# Mutating a nanobody against a DUF2017 family protein

The target is a DUF2017 family protein from an Actinomycetota bacterium, and the sequence used here may be only one domain of it.

Target sequence: MRRRRQSGPIESNDDGTYTLNLGEYEKEVLTSFTDQLKQLITGDADDPRVRRLFPVAYAQDEEANNEYQRFMREELVASRVAAIDQVTGFLSGHDPITAAELSGLMMTINGLRLVMGTLLDVTDDGAEPEFDDEDDPLAAQWQLYGWLGWFLEWIVDAQASD

Starting nanobody (VHH): QVQLVESGGGLVQAGDSLRLSCAASGRLNFPNYLGWFRQAPGKERERVASINWFERRTDYADSVKGRFTISRDNAKRTLYLQMNTLKPEDTAVYYCAAIGPLLGAYWGQGTQVTVSS

Here is the predicted structure of the unmutated complex.
């Protein structure tokens, strides 16, 4: 008798598609989070919550950075919105997704983590804080951040193993 | 934009029950944390009960375990707190909170619960 480990949230299929192993609850939560991300990135350009999505291209030259932002930001926003809309579309169904759709999911999950990283003030060396109360609202935010990181790792691993 | 409105508070006697409701208006979709908090006069605000949506975990302050029950109705976007076997030390202003991962925390205005002995 063969004991089979439960697959993670992403399964690679033989035909080059992928199956999402997310329950309806996880799909509803992700749909809500991607909608919030879309709301943020299409809103106020100076919103500090999105700063990591649009990094400074020329840290030592404000005029050069302003020129980069003027010409490139609209295209970057359009790209992320297109990926979010695609993700929202396939989260509502049960069909396998293509490699291109998986890349859009990866971009969207990464965008969620970049916004959350700003809100949680995550640093390059930052470990998750210790919490006295597991149900502290900040602890809940860190748990979600970790879950998105776990999901992102599965996506990247699926892409790498083709 | 998003408002949380508590209701169901009032004056009751020890041993009575109350059910608090918290309704959301606006675009508050599926927060990852929902909670009831309370603040008695002269005391710090304390967590009473919470739901962590991703972990499907509910939790309660020790002082209310077995007496209070948190629940939600996603279709109505309503959070509830059923409070049974009320004691005078439960007297406080009760607040609901909802925390969206990207849009921050929202708090209600509070509803007074007064439990006389």
């Amino acid at each position: 008798m063969r004991r089979r480990r439960q697959s993670g949230p992403i399964e690679s299929n033989d035909d080059g598609t992928y199956t999402l192993n997310l329950g309806e609850y996880e799909k509803e939560v992700l749909t809500s989070f991607t909608d919030q991300l879309k709301q943020l990135i299409t809103g106020d350009a100076d919103d500090p919550r999105v700063r990591r999505l649009f990094p400074v291209a020329y840290a030592q030259d404000e005029e050069a950075n302003n020129e980069y932002q003027r010409f490139m930001r609209e295209e970057l926003v359009a790209s992320r919105v297109a990926a979010i809309d695609q993700v929202t579309g396939f989260l509502s169904g049960h069909d396998p997704i293509t490699a291109a759709e998986l890349s859009g999911l990866m971009m969207t999950i990464n965008g969620l983590r970049l916004v959350m990283g700003t809100l949680l003030d995550v640093t390059d060396d930052g470990a998750e804080p210790e919490f006295d109360d597991e149900d502290d609202p900040l602890a809940a935010q860190w748990q979600l951040y970790g879950w998105l990181g776990w999901f992102l790792e599965w996506i990247v691993d699926a892409q790498a193993s083709d | 934009q998003v408002q949380l409105v508590e209701s169901g508070g009032g004056l009751v006697q020890a041993g009575d029950s109350l059910r608090l409701s918290c309704a959301a208006s606006g675009r508050l979709n599926f927060p990852n944390y929902l909670g009831w908090f309370r603040q008695a006069p002269g005391k710090e605000r304390e967590r009473v009960a919470s739901i962590n949506w991703f972990e499907r975990r509910t939790d309660y302050a020790d002082s209310v375990k077995g007496r209070f029950t948190i629940s939600r109705d996603n279709a109505k976007r309503t959070l509830y707190l059923q409070m049974n076997t009320l004691k005078p030390e439960d007297t406080a202003v009760y607040y609901c909170a909802a925390i969206g991962p990207l849009l921050g925390a929202y708090w209600g205005q509070g509803t007074q619960v007064t439990v006389s002995s």

The site is mostly helical. On the target, it includes the stretch from Tyr25 to Leu40, hydrophobic residues such as Val115 and Met116, and the stretch from Pro137 to Trp147, which follows an acidic loop running from Asp133 to Asp136. Numbering is sequential along each chain and follows no antibody scheme.

All structures and effects on binding here are computed by a model, not measured. Each design is compared with the reference, meaning the best design so far. The starting nanobody, which the model cannot place confidently on the target, is the first reference.

## Design 1: E55R

E55R, in CDR2, comes out ahead of the start in the prediction. The nanobody now has a defined pose, with its Arg55 lying against the target's Gln143. Swapping a negative charge for a positive one plausibly suits a site with an acidic loop, although Arg55 makes no salt bridge itself. This design becomes the reference.

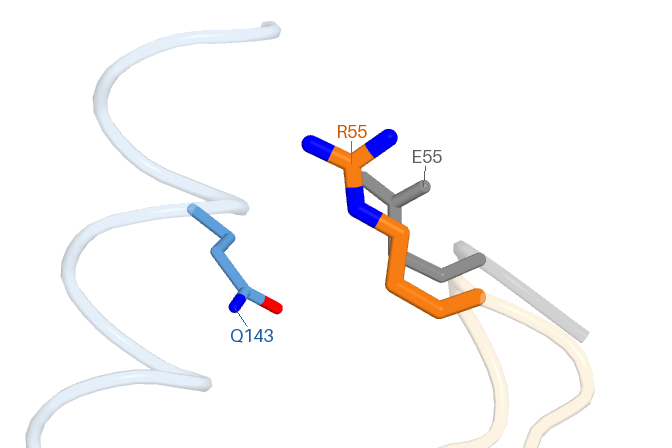
E55R beside the target's Gln143, with the old side chain in gray, the new one in orange and target residues in blue. Each close-up shows one of several predicted models, with close polar atoms joined by dashes; only those that persist from model to model count as bonds in the text.

## Design 2: F30V

With F30V in CDR1, the design scores about level with the reference. The binder's Phe30 hydrogen-bonds to the target's Ser32 through its backbone. Valine keeps that bond and adds side-chain contact with the target's Glu28 and Ser32. A backbone bond needs no particular side chain, which may explain the tolerance. Phe30 stays.

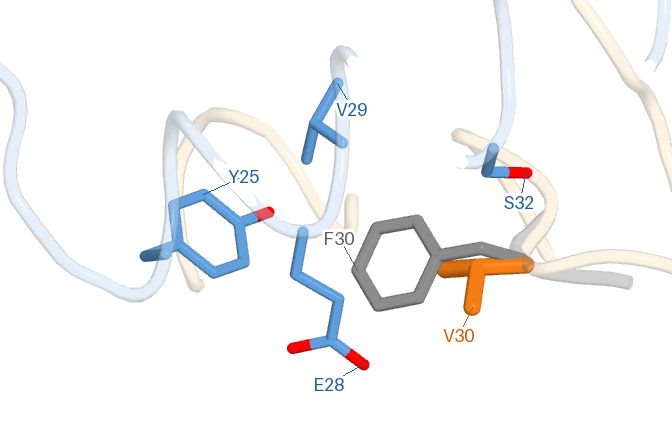
F30V with the target's Tyr25, Glu28, Val29 and Ser32.

## Design 3: R27Y

The CDR1 mutation R27Y leaves the predicted stability essentially unchanged. The binder's Arg27 only grazes the target's Asp35, and tyrosine likewise only grazes the target's Gln39. The position seems too peripheral for this change in chemistry to matter, and the mutation is not kept.

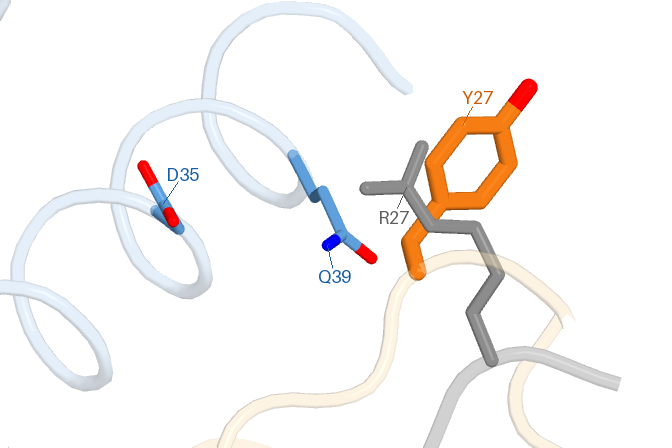
R27Y with the target's Asp35 and Gln39.

## Design 4: F54Y

F54Y, in CDR2, comes out neither ahead nor behind in the prediction. The binder's Phe54 rests on the target's Leu144 and Trp147 and makes a backbone hydrogen bond to Tyr25. Tyrosine gives these up and lies against Gln143, while the binder's Trp53 picks up the contact with Leu144. Gains and losses may roughly cancel in this rearrangement. Phe54 is retained.

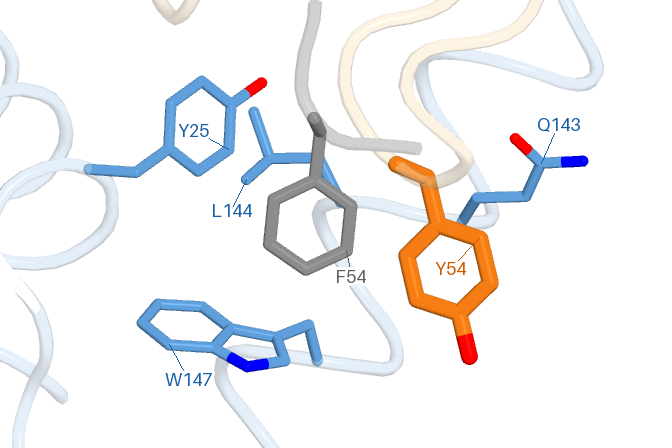
F54Y with the target's Tyr25, Gln143, Leu144 and Trp147.

## Design 5: Y33D

Y33D, in CDR1, is predicted to destabilize the complex severely. The binder's Tyr33 covers the target's Pro137 and Ala140 and hydrogen-bonds to the backbone of Asp135. With aspartate, the model no longer settles on a pose. Losing the ring probably costs that packing, and a negative charge beside the acidic loop may add to the damage. The reference stands.

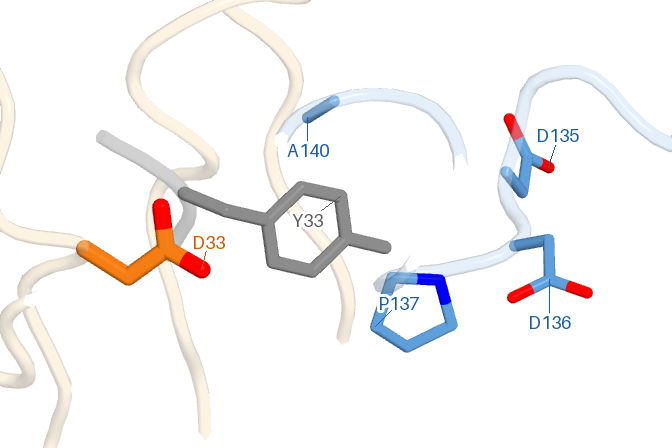
Y33D with the target's Asp135, Asp136, Pro137 and Ala140.

## Design 6: L102R

Introducing L102R into CDR3 puts the design far behind in the prediction. The binder's Leu102 nestles against the target's Gln36, Leu37 and Val115, whereas the arginine variant has no reliable placement. A long, charged side chain is probably hard to accommodate in this largely hydrophobic spot. Leucine stays.

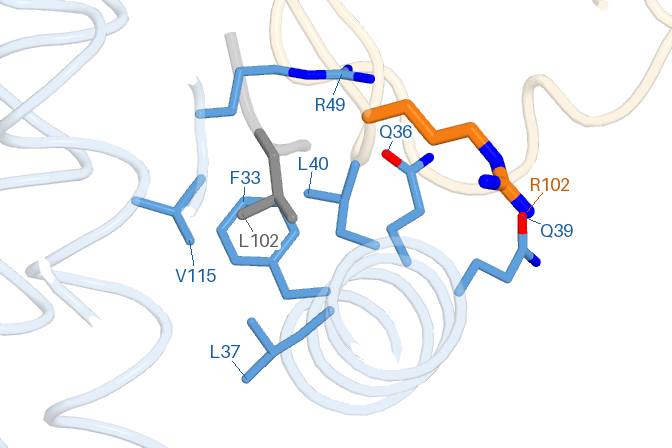
L102R laid onto the earlier design's pose, with target residues including Gln36, Leu37, Leu40, Arg49 and Val115.

## Design 7: G100L

G100L, also in CDR3, is predicted to stabilize the complex. The binder's Gly100 only brushes the target's Gln141, and leucine makes similarly faint contact with Gln36 and Gln141. Elsewhere, the binder's Pro101 gains a backbone hydrogen bond to the target's Gln141, and its Phe30 settles against Ser32.

The direct contacts explain little. Replacing a flexible glycine may steady the loop and so help its neighbours. The reference now carries E55R and G100L.

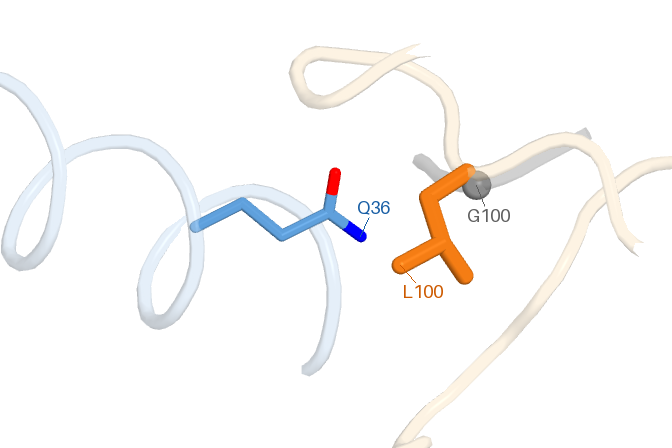
G100L with the target's Gln36.

## Design 8: I99N

The design with I99N in CDR3 scores below the reference. The binder's Ile99 sits against the target's Pro137 and Gln141, and with asparagine the pose becomes uncertain. A polar amide is likely a poor substitute for a branched hydrocarbon against a proline ring. Ile99 is kept.

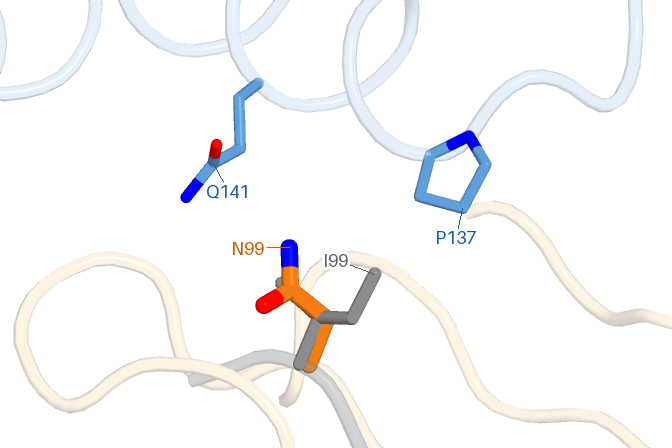
I99N with the target's Pro137 and Gln141.

## Design 9: L102I

L102I comes out far behind in the prediction. In the current reference, the binder's Leu102 contacts the target's Gln36, Leu37, Leu40, Val115 and Met116, with a backbone hydrogen bond to Gln36. The isoleucine variant cannot be placed with confidence.

Isoleucine matches leucine in size and hydrophobicity but branches closer to the backbone. This suggests that the pocket selects for shape as well as chemistry. The mutation is dropped.

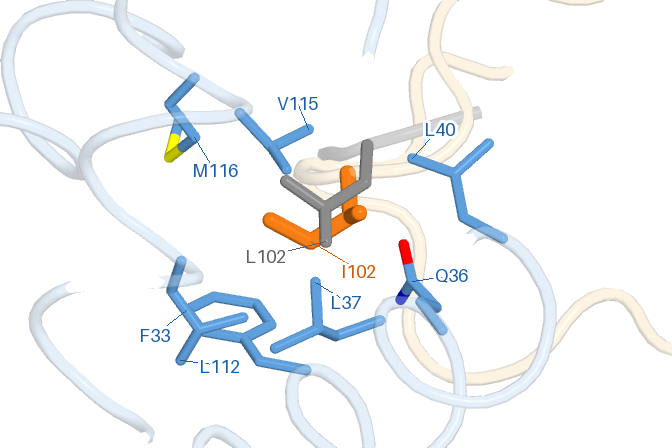
L102I with target residues including Gln36, Leu37, Leu40, Val115 and Met116.

## Design 10: N32M

In CDR1, N32M is predicted to destabilize the complex. The binder's Asn32 touches the target's Ala140 and Leu144 and hydrogen-bonds to the Ala140 backbone. Methionine keeps the packing and extends it to Gln141, but the hydrogen bond is gone. The extra nonpolar contact apparently does not make up for it, and Asn32 remains.

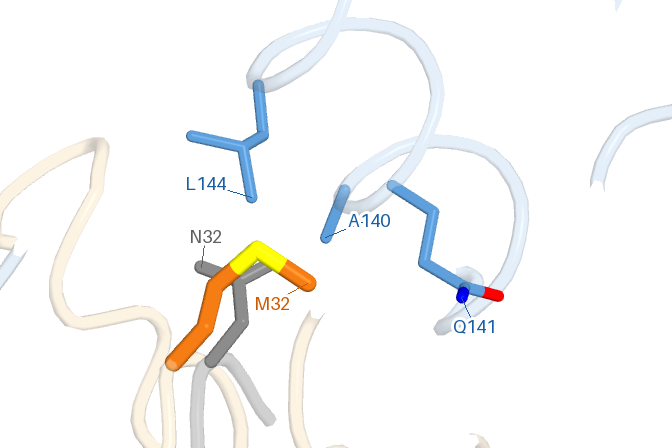
N32M with the target's Ala140, Gln141 and Leu144.

## Design 11: Y33N

Y33N scores far below the reference. The binder's Tyr33, which here lies on the target's Pro137, gives way to a small neutral amide, and the model loses its defined pose. Since asparagine fares poorly just as aspartate does, charge alone is unlikely to be the problem. The shared loss is the aromatic ring, and the reference keeps it.

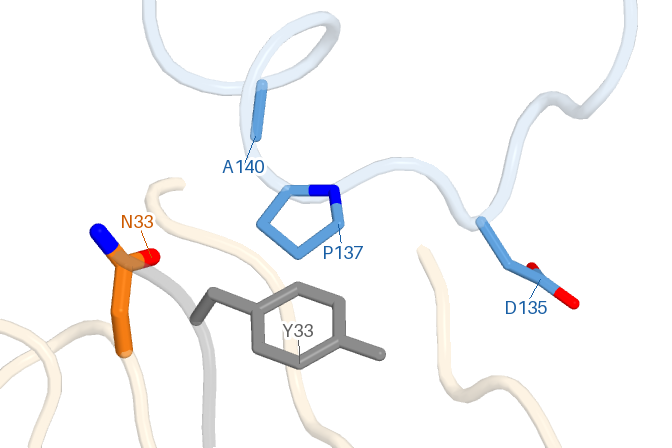
Y33N with the target's Asp135, Pro137 and Ala140.

## Design 12: N32T

With N32T, the design falls behind in the prediction. Threonine contacts the target's Phe33 and Leu144 and hydrogen-bonds to Gln141, but it lacks asparagine's bond to the Ala140 backbone. Being polar is apparently not enough, and the reach and geometry of the amide may be what counts. The reference is unchanged.

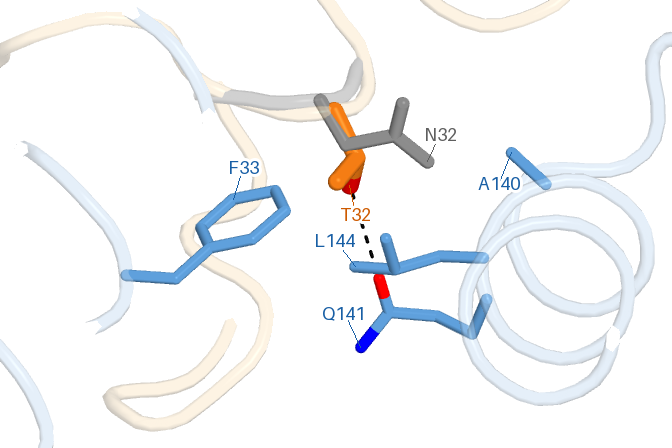
N32T with the target's Phe33, Ala140, Gln141 and Leu144.

## Design 13: N29Y

The CDR1 mutation N29Y lifts the design above the reference in the prediction. The binder's Asn29 is only in glancing contact with the target's Ser32 and Asp35, whereas tyrosine lies against Thr31 and Ser32. The binder's Arg72 also gains a salt bridge with the target's Glu28, though its Phe30 loses contact with Ser32 and its Ile99 with Pro137.

The broader ring and the new charge pair may both contribute. N29Y joins E55R and G100L in the reference.

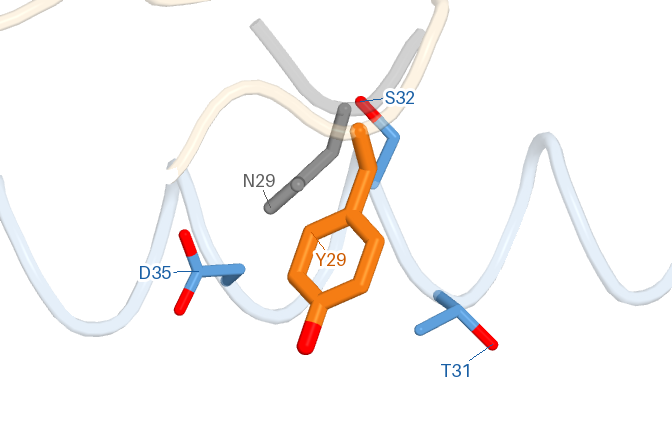
N29Y with the target's Thr31, Ser32 and Asp35.

## Design 14: W53V

W53V, in CDR2, comes out far ahead in the prediction. The binder's Trp53 leans on the target's Tyr25 and hydrogen-bonds to Glu28. Valine trades these for a backbone hydrogen bond to Tyr25.

CDR1 readjusts too. The binder's Phe30 returns to the target's Ser32 and gains a backbone hydrogen bond to Gln36, while its Asn32 bonds to the Ala140 backbone. The Tyr29 contacts and the Arg72 salt bridge from the previous step disappear. One reading is that the bulky tryptophan, despite its own contacts, keeps the loops from seating well. W53V is carried into the reference.

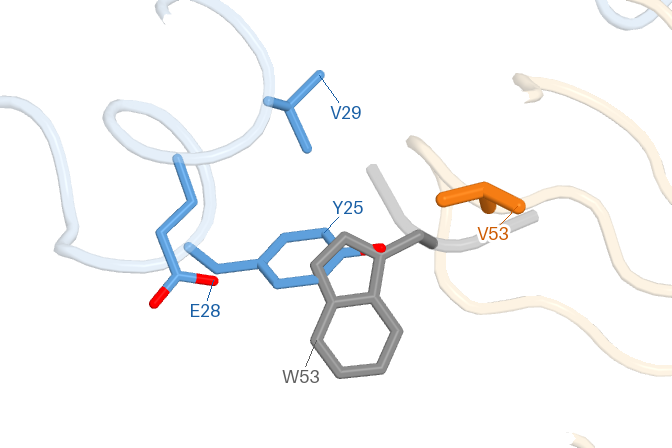
W53V with the target's Tyr25, Glu28 and Val29.

## Design 15: N32F

N32F is predicted to destabilize the complex markedly. The binder's Asn32 now hydrogen-bonds to both the target's Ala140 backbone and Gln141, and touches Leu144. Phenylalanine contacts the same residues but can form neither bond. The binder's Leu28 also leaves the target's Gln39, and its Phe30 shifts.

Methionine, threonine and phenylalanine all lack the bond to Ala140, which points to its importance, and the bulky ring may also displace CDR1. Asparagine stays.

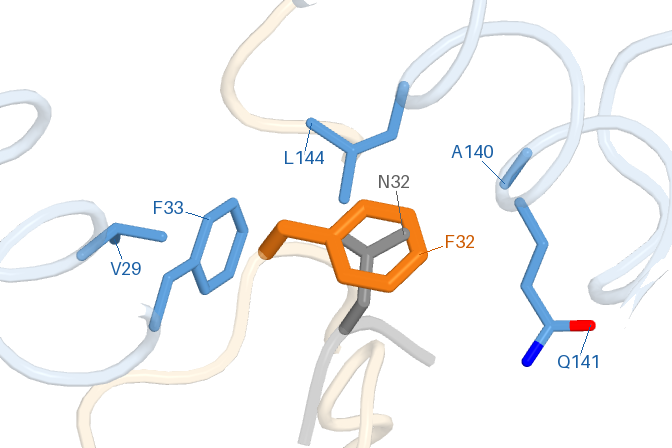
N32F with the target's Val29, Phe33, Ala140, Gln141 and Leu144.

## Design 16: L102S

The L102S design scores below the reference. The binder's Leu102 reaches the target's Gln36, Leu37, Leu112 and Val115. Serine retains contact only with Gln36, to which it makes a backbone hydrogen bond, and the binder's Pro101 loses its bond to the target's Gln141.

Serine may be small enough to fit where arginine and isoleucine do not, while leaving the hydrophobic pocket unfilled. Leu102 is retained.

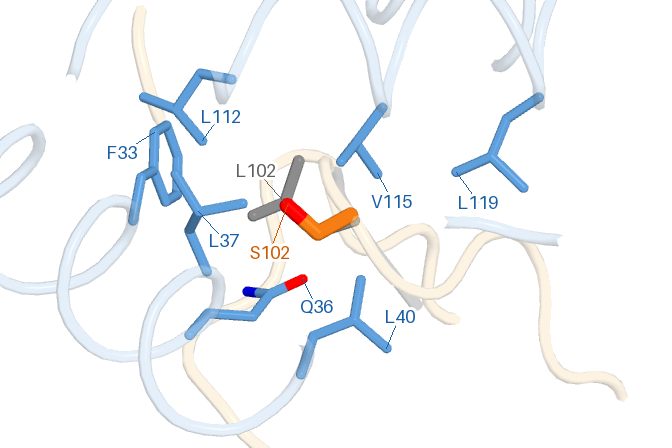
L102S with target residues including Gln36, Leu37, Leu112 and Val115.

## Design 17: V53P

V53P leaves the design far behind in the prediction. Proline keeps valine's backbone hydrogen bond to the target's Tyr25 and adds packing there, so the local contacts do not explain the drop. The binder's Phe30, however, moves from the target's Ser32 and Gln36 toward Tyr25, Glu28 and Val29, and its Leu28 loses Gln39. Proline's constrained backbone may reshape CDR2 and disturb the adjacent CDR1. Valine is kept.

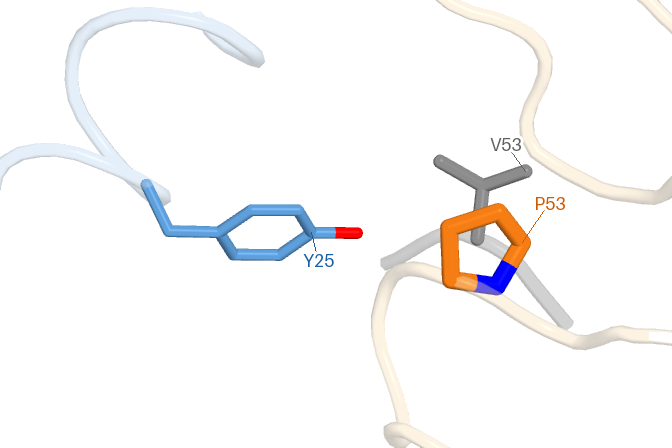
V53P with the target's Tyr25.

## The resulting nanobody

The best design overall is Design 14, which carries N29Y, W53V, E55R and G100L. It scores far above the start, and its predicted interface is confident.

Final sequence: QVQLVESGGGLVQAGDSLRLSCAASGRLYFPNYLGWFRQAPGKERERVASINVFRRRTDYADSVKGRFTISRDNAKRTLYLQMNTLKPEDTAVYYCAAILPLLGAYWGQGTQVTVSS

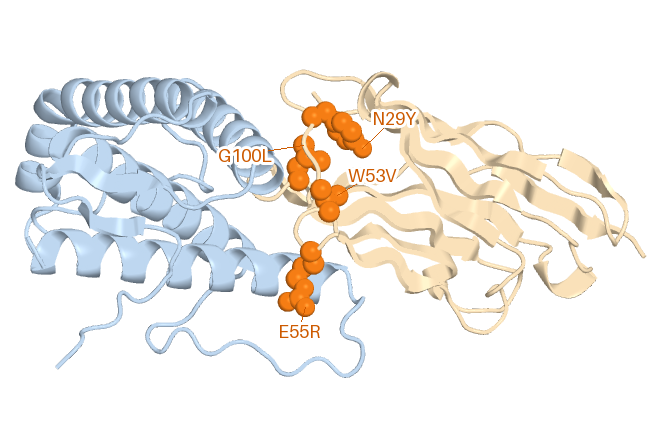
The whole final complex, with the target in pale blue, the binder in pale orange and side chains that differ from the start as orange spheres.

## What this target wants from a binder

The predictions favor nonpolar CDR3 side chains against the target's helices. The binder's Leu102 fills the pocket formed by the target's Gln36, Leu37, Leu112 and Val115, and charged, smaller or differently branched replacements all fare worse. The binder's Ile99 is favored over asparagine against the target's Pro137. Its Pro101 and Leu103, never varied, add contacts with the target's Phe33, Met116, Leu144 and Leu40.

In CDR1, the predictions favor asparagine at position 32, for hydrogen bonds to the target's Ala140 backbone and Gln141, and tyrosine at 33, over the target's Pro137 and Ala140. Positions 27 and 30 tolerate the substitutions tried.

In CDR2, they favor a compact valine at 53 and arginine over glutamate at 55, while either phenylalanine or tyrosine serves at 54. The binder's Arg57 and framework Arg47 form salt bridges with the target's acidic loop, though neither is tested by mutation. Tyr29 and Leu100 each help when introduced but make no substantial contact in the final model, so any lasting benefit may be indirect.

The changes the predictions warn against are tryptophan or proline at binder position 53, small polar residues at 33 or 99, loss of the amide at 32, and even the conservative swap of leucine for isoleucine at 102.